Q: The target is a YCII-related domain-containing protein from Mucorales.

Target sequence: MNALRSIQLLNRYQSRVYSTQGKNLFLVIVHDYKDKDALQRRLNAREKHLERAKQSLHSGVIQSGGPLLDSHEGGKMVGSALVVQASSEAEVHQLIKDDPYIEGKVWEKWEIYPYKLALKADKA

Starting binder sequence: MLSREDKERIFNAFAIAQEQLDGSRAPGESPRERLERAFELAARQSPFMSRYKDDIARFIRENPEADNLASLFQAFRARQ

This is the structural model for those sequences.
Amino acid sequence: MNALRSIQLLNRYQSRVYSTQGKNLFLVIVHDYKDKDALQRRLNAREKHLERAKQSLHSGVIQSGGPLLDSHEGGKMVGSALVVQASSEAEVHQLIKDDPYIEGKVWEKWEIYPYKLALKADKA
Amino acid sequence: MLSREDKERIFNAFAIAQEQLDGSRAPGESPRERLERAFELAARQSPFMSRYKDDIARFIRENPEADNLASLFQAFRARQ
């Protein structure tokens, strides 16, 4: 392995630092409504929600996310967990309020925690 | 027949499987084909889906026009 390849790899790592300075991460725990029609409402709003989520992943507003389950074995979706990049907690509240799952009465309430990503697996 | 909760757990497994597949959509894959791939994945990873696999596969075939989980679940909830 020659020194030129090592320098090129270092430059590529440095160029991966996007202009996210001044923005912080937040862990958001969302709780679903639990009534008998909640799953139907979630499925009704699902495509709009996922389209917005894909756009948010592309822009970096959402770093990761997925449903919370009450069990891994035959589990029900009971909520969502999201890692969100925003300038403030107020922005995170607004991002959640604008979601199709709010209009669709899927998401009932949520908790926001300031968050730092200290460790990340190298491989999936 | 299946209880309301059993129907819900089946479609939770269905929805989770489809979300896991969203990053692997093949070029030209129809919504129906994606729904069917999600069924196969759900059957592999969910005991509820695996237990009822033949019944649900028949139901999916009997609803060939359905290409999304919302309409399919609405029909499934209404079954006797």

A: All structures and outcomes here are computed predictions, not laboratory measurements.

Q: In the first trial, how would binding shift with R to N at position 9 and F to K at 11?

A: It would probably not shift. Both sit in the binder's first helix. N9 gives up arginine's salt bridge to target D70 and hydrogen bond to the target's G74 backbone, while K11, like phenylalanine, only grazes the target. A new salt bridge from binder E19 to target R42 may compensate. The starting design remains the template, the best design so far.

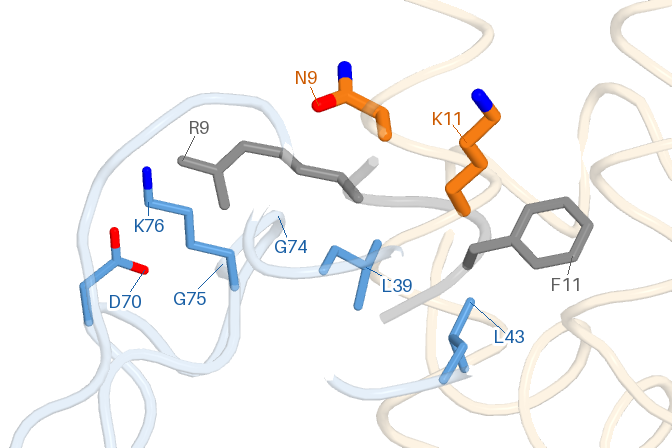
R to N at position 9 and F to K at 11 near target L39, D70 and G74, with old side chains gray, new ones orange and target residues blue. Throughout, dashed lines are the polar contacts of just the one model drawn; the text counts only contacts that most of the models share.

Q: Would R to L at position 9, A to F at 15 and Q to Y at 18 outcompete the template?

A: No, plausibly it would lose. In the first helix, L9 cannot make arginine's polar bonds, and Y18 loses glutamine's hydrogen bond to target R46. F15 reaches target R42, L43, R46 and M77, apparently without making up the difference.

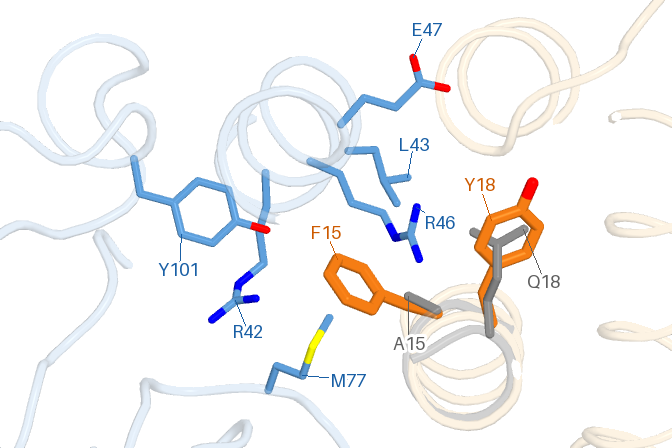
A to F at position 15 and Q to Y at 18, with target R42, L43, R46 and M77.

Q: Do N to S at position 12 and L to E at 69 make a weaker or stronger partner?

A: Stronger, it appears, and this becomes the template. S12, in the first helix, keeps asparagine's hydrogen bond to the backbone of target M77 and now nestles against that residue. E69, in the fourth helix, still touches target L43 and adds a salt bridge to target R46. Either mutation could be responsible.

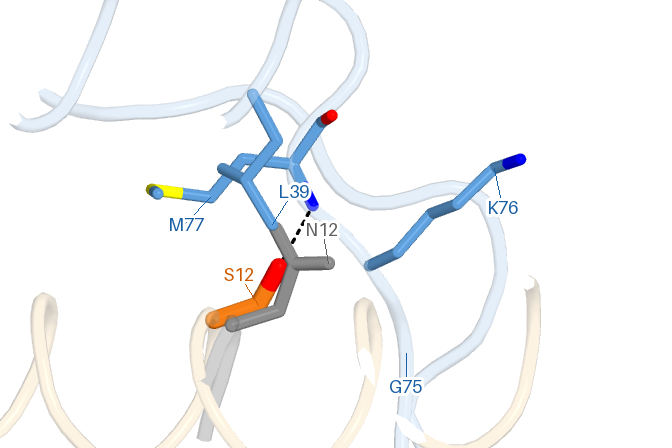
N to S at position 12, with target K76 and M77.

Q: Do N to S at position 68 and R to L at 77 weaken the interaction?

A: Yes, the predicted interaction weakens sharply. Binder N68, in a loop, had little contact to lose. Binder R77, in the fourth helix, formed a salt bridge with target D37 and a hydrogen bond to the target's K36 backbone. Leucine can make neither, the likelier cause.

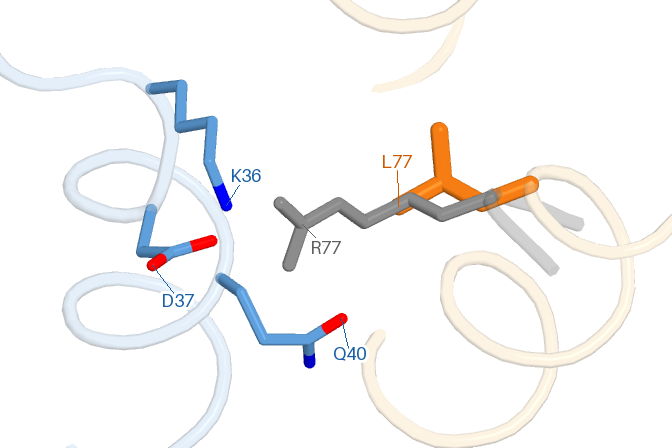
R to L at position 77, with target K36, D37 and Q40.

Q: Predict the consequence of F to Y at position 11 and R to W at 77.

A: Probably much weaker engagement. Binder Y11 touches more of the target and hydrogen bonds to its L43 backbone. But binder W77 loses arginine's bonds, and the fourth helix loses contacts with target Q40, again suggesting that R77 anchors this end.

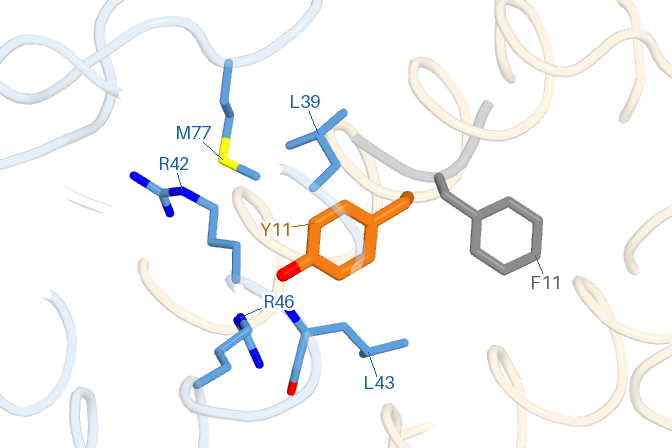
F to Y at position 11, with target L39, R42, L43, R46 and M77.

Q: Are E to D at position 5 and F to D at 48 a gain or a loss?

A: Seemingly neither. In the first helix, D5 swaps an uncomfortable closeness to acidic target D70 for a salt bridge with target K76. In the third, D48 loses most of phenylalanine's contact with target G74. These may cancel, and the template stays.

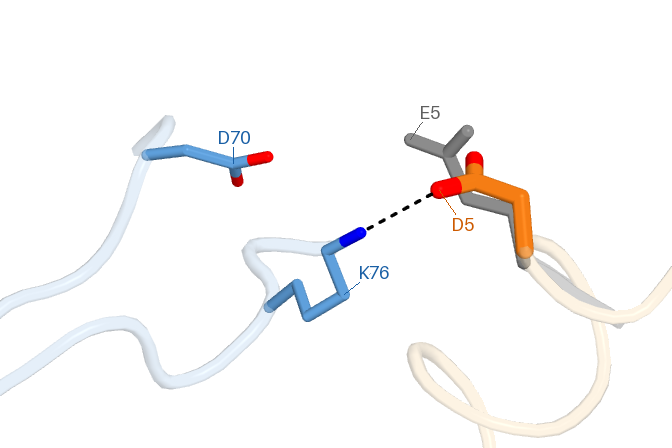
E to D at position 5, with target D70 and K76.

Q: How would binding shift with E to F at position 8, R to K at 9 and A to Q at 15?

A: It would likely weaken greatly. Along the first helix, F8 loses the salt bridge to target K76. K9 stays positive but misses arginine's bonds to target D70 and G74. Q15 gains a hydrogen bond to target Y101, though it may crowd a spot where alanine fits.

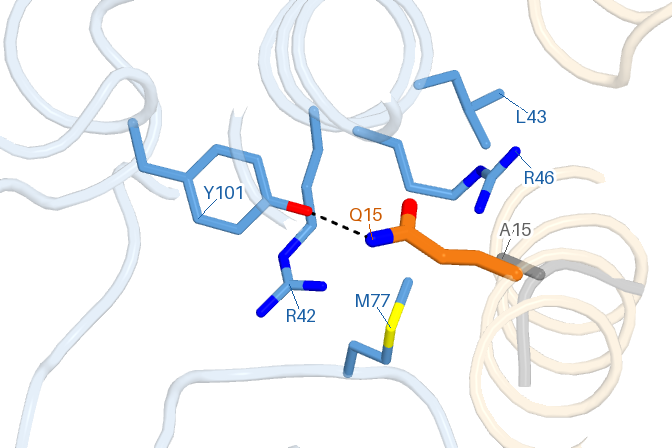
A to Q at position 15, with target R46, M77 and Y101.

Q: Would E to N at position 19 and A to L at 70 outcompete the template?

A: No, it would plausibly lose by a wide margin. N19, in the first helix, reduces a salt bridge with target R46 to a hydrogen bond. L70, in the fourth, loses alanine's contact with target L43 and the backbone hydrogen bond to target Q40, touching target N44 instead. Leucine may be too bulky here.

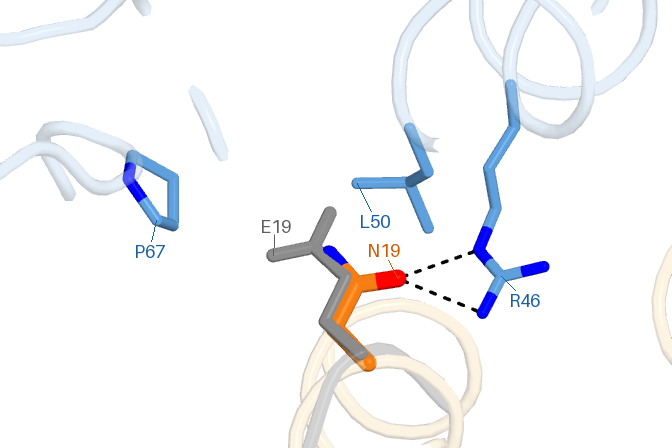
E to N at position 19, with target R46 and L50.

Q: Do R to I at position 9 and A to G at 70 make a weaker or stronger partner?

A: Much weaker, it appears. Binder I9 touches target G74 but makes no polar bonds. Binder G70 keeps the backbone bond to target Q40 but has no methyl group to rest against target L43. Glycine may also loosen the helix.

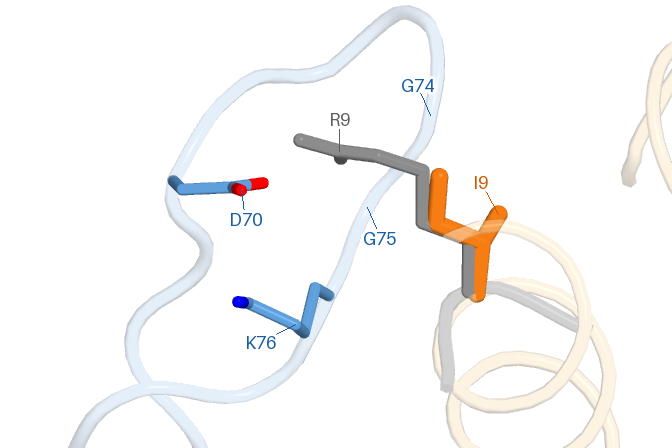
R to I at position 9, with target D70 and G74.

Q: Do E to V at position 8 and S to A at 12 weaken the interaction?

A: Yes, in the prediction they do. Binder V8 still touches target L39 and K76 but cannot form the salt bridge. Binder A12 lacks serine's hydroxyl and loses the hydrogen bond to the target's M77 backbone. Both remove polar links to the same target loop.

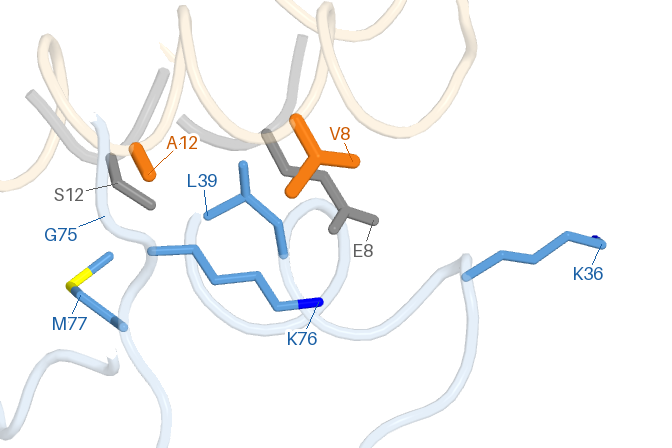
S to A at position 12 and E to V at 8, with target L39, K76 and M77.

Q: Predict the consequence of E to D at both positions 8 and 69.

A: Probably no change in engagement, so the template stays. The shorter binder D8 loses its salt bridge to target K76, while binder D69 keeps its own to target R46 but leaves target L43. Those losses seem tolerable here.

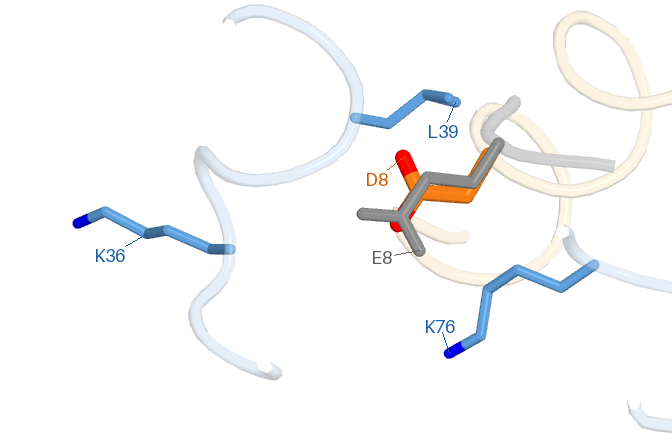
E to D at position 8, with target L39 and K76.

Q: Are F to Y at position 11 and A to G at 15 a gain or a loss?

A: Seemingly a large loss. Binder F11 and A15 rested against target L43 and M77, respectively. The variant has no reliably modelled placement on the target, so its contacts cannot explain the result.

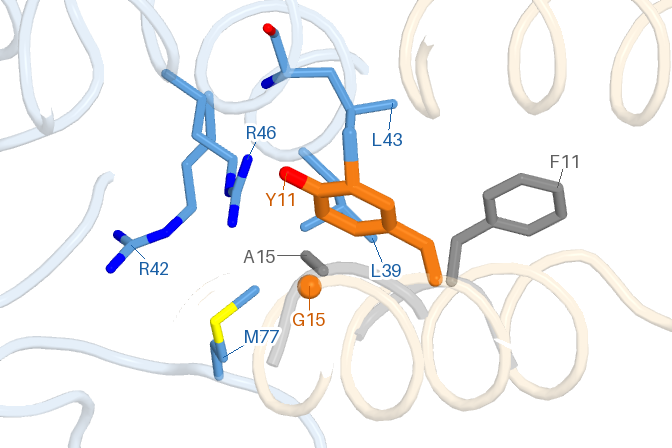
F to Y at position 11 and A to G at 15, with target L43 and M77.

Q: How would binding shift with E to L at position 69 and F to H at 73?

A: It would probably not shift, leaving the template unchanged. Binder L69 loses the salt bridge to target R46, which binder Q18 now hydrogen bonds. In the fourth helix, H73 preserves phenylalanine's contacts with target L39, Q40 and L43 and hydrogen bonds to Q40. A polar ring seems acceptable there.

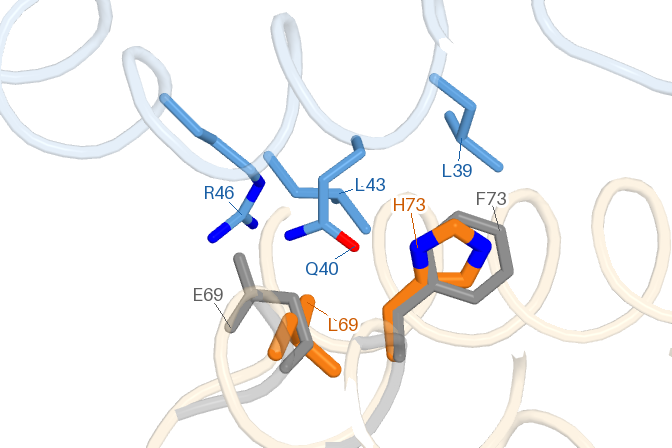
F to H at position 73 and E to L at 69, with target L39, Q40, L43 and R46.

Q: Would R to N at position 4 and F to S at 73 outcompete the template?

A: No, plausibly it would lose badly. N4, early in the first helix, lets go of target K36. Binder S73 hydrogen bonds to target Q40, as histidine did, but no longer covers target L39 and L43, suggesting that the ring matters more than that bond.

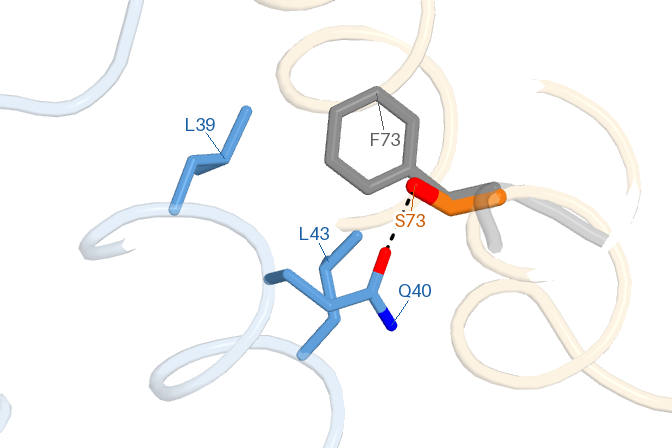
F to S at position 73, with target L39, Q40 and L43.

Q: Do E to D at position 8, R to Q at 25 and A to V at 70 make a weaker or stronger partner?

A: Far weaker, it appears. Binder D8 loses touch with target K76, though this mutation was tolerated earlier. Q25, in a binder loop, removes a positive charge near target K54, which should help. Binder V70 retains contact with target L43 but loses the backbone bond to target Q40, so its branched side chain may push the helix away.

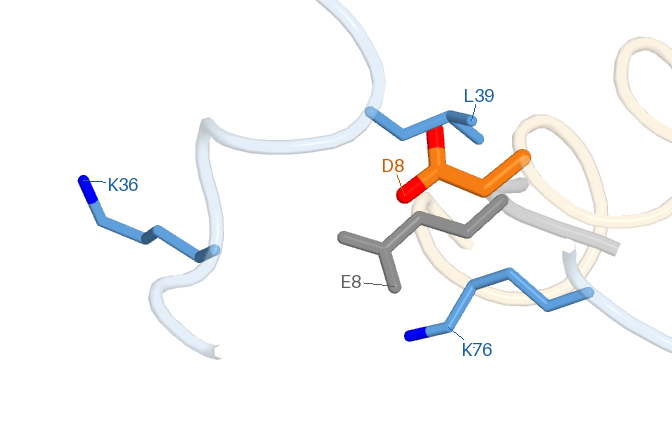
E to D at position 8, with target L39 and K76.

Q: Do F to L at position 39, A to K at 66 and F to Y at 73 weaken the interaction?

A: No, the predicted interaction tightens, giving a new template. Binder positions 39, in the second helix, and 66, in a loop, make no lasting target contact before or after. Binder Y73 keeps the ring against target L39, Q40 and L43. Elsewhere, binder P47 and F48 gain contacts with target E73. The contacts do not show which mutation is responsible.

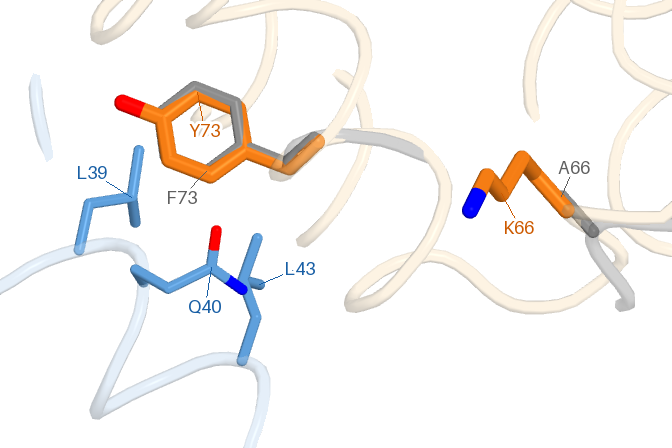
F to Y at position 73 and A to K at 66, with target L39, Q40 and L43.

Q: Predict the consequence of F to E at position 48 and Q to K at 74.

A: Probably weaker engagement. Binder E48 loses the backbone hydrogen bond to target E73 and most contact with target G74, perhaps because the acids repel now that this template engages E73. K74, in the fourth helix, preserves the backbone bond to target Q40.

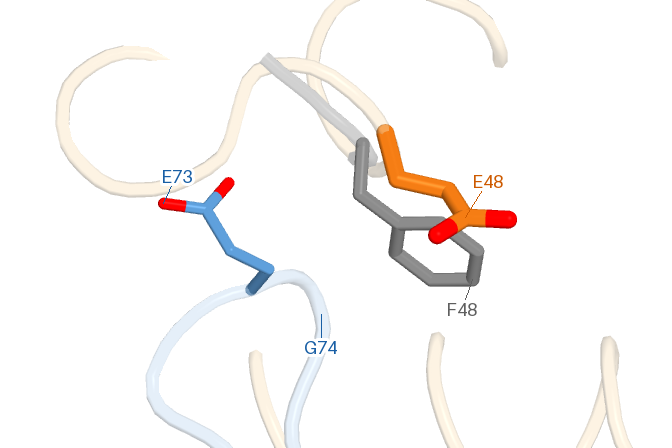
F to E at position 48, with target E73 and G74.

Q: Are R to L at position 9 and Q to M at 18 a gain or a loss?

A: Seemingly a loss. Binder M18 only brushes target R46, as glutamine did. Binder L9 forfeits the bonds to target D70 and G74, and binder P47 and F48 lose their links to target E73. A looser hold on that loop is the likely cause.

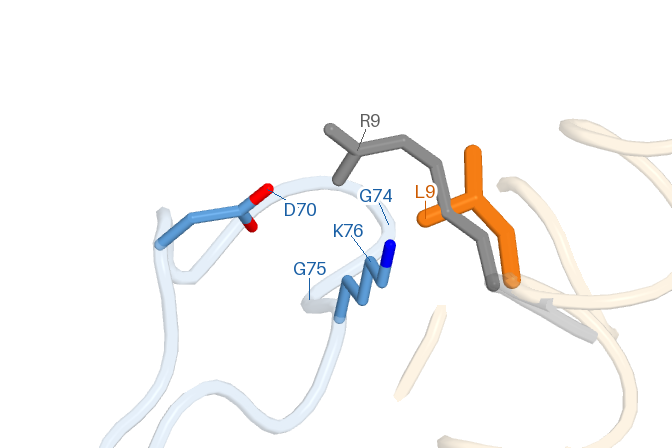
R to L at position 9, with target D70, G74 and K76.

Q: How would binding shift with E to L at position 69 and Q to K at 74?

A: It would probably strengthen, and both are carried forward. Binder L69 lies against target R46, whereas glutamate touched target L43, and binder K74 keeps the backbone bond to target Q40. Binder Q18 gains a hydrogen bond to target R46, and binder R34 a salt bridge to target E47. Neither mutation brought a gain in its earlier pairing, so the credit cannot be divided.

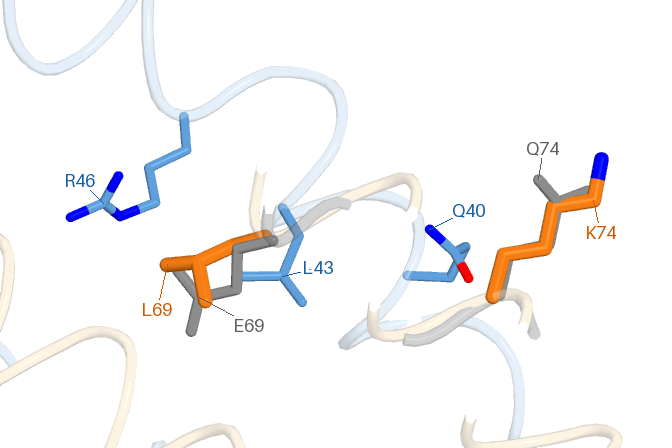
E to L at position 69 and Q to K at 74, with target Q40, L43 and R46.

Q: Which design is best overall?

A: This last template, predicted to bind far better than the start, with a confidently modelled interface. It carries S12, L39, K66, Y73 and K74, with position 69 back to leucine.

Final sequence: MLSREDKERIFSAFAIAQEQLDGSRAPGESPRERLERALELAARQSPFMSRYKDDIARFIRENPEKDNLASLYKAFRARQ

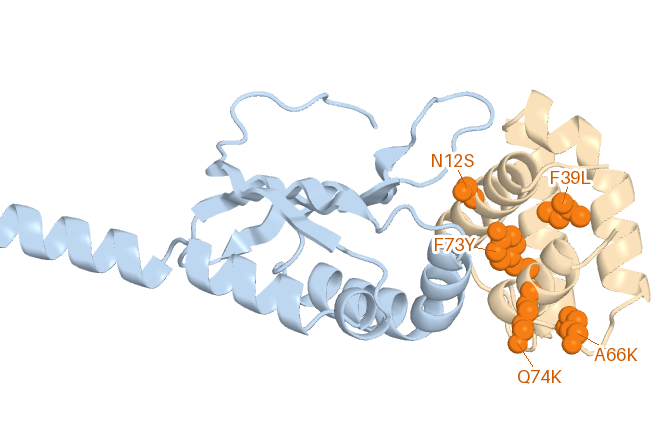
The final complex, with the target pale blue, the binder pale orange and side chains that differ from the start as orange spheres.

Q: What does this target want from a binder?

A: The predictions favor a grip on both a target helix and a target loop, though mutations always came in groups, so each preference is an inference.

Against the helix, they favor a ring at binder position 73 covering target L39 and L43, alanine at 70 beside target Q40, and arginine at 77 pairing with target D37. Binder Q18 and E19 supply polar partners for target R46, while position 69 accepts leucine or an acid.

Against the loop, they favor serine at binder position 12 for the target's M77 backbone, an acid at 8 near target K76, and phenylalanine at 48 beside target E73 and G74. Arginine at 9 suits target D70, although one variant with asparagine held level.

They disfavor replacing binder A15 or A70 with anything larger or with glycine, putting tyrosine at 11, removing the ring at 73, and using hydrophobic side chains at 8, 9 or 77.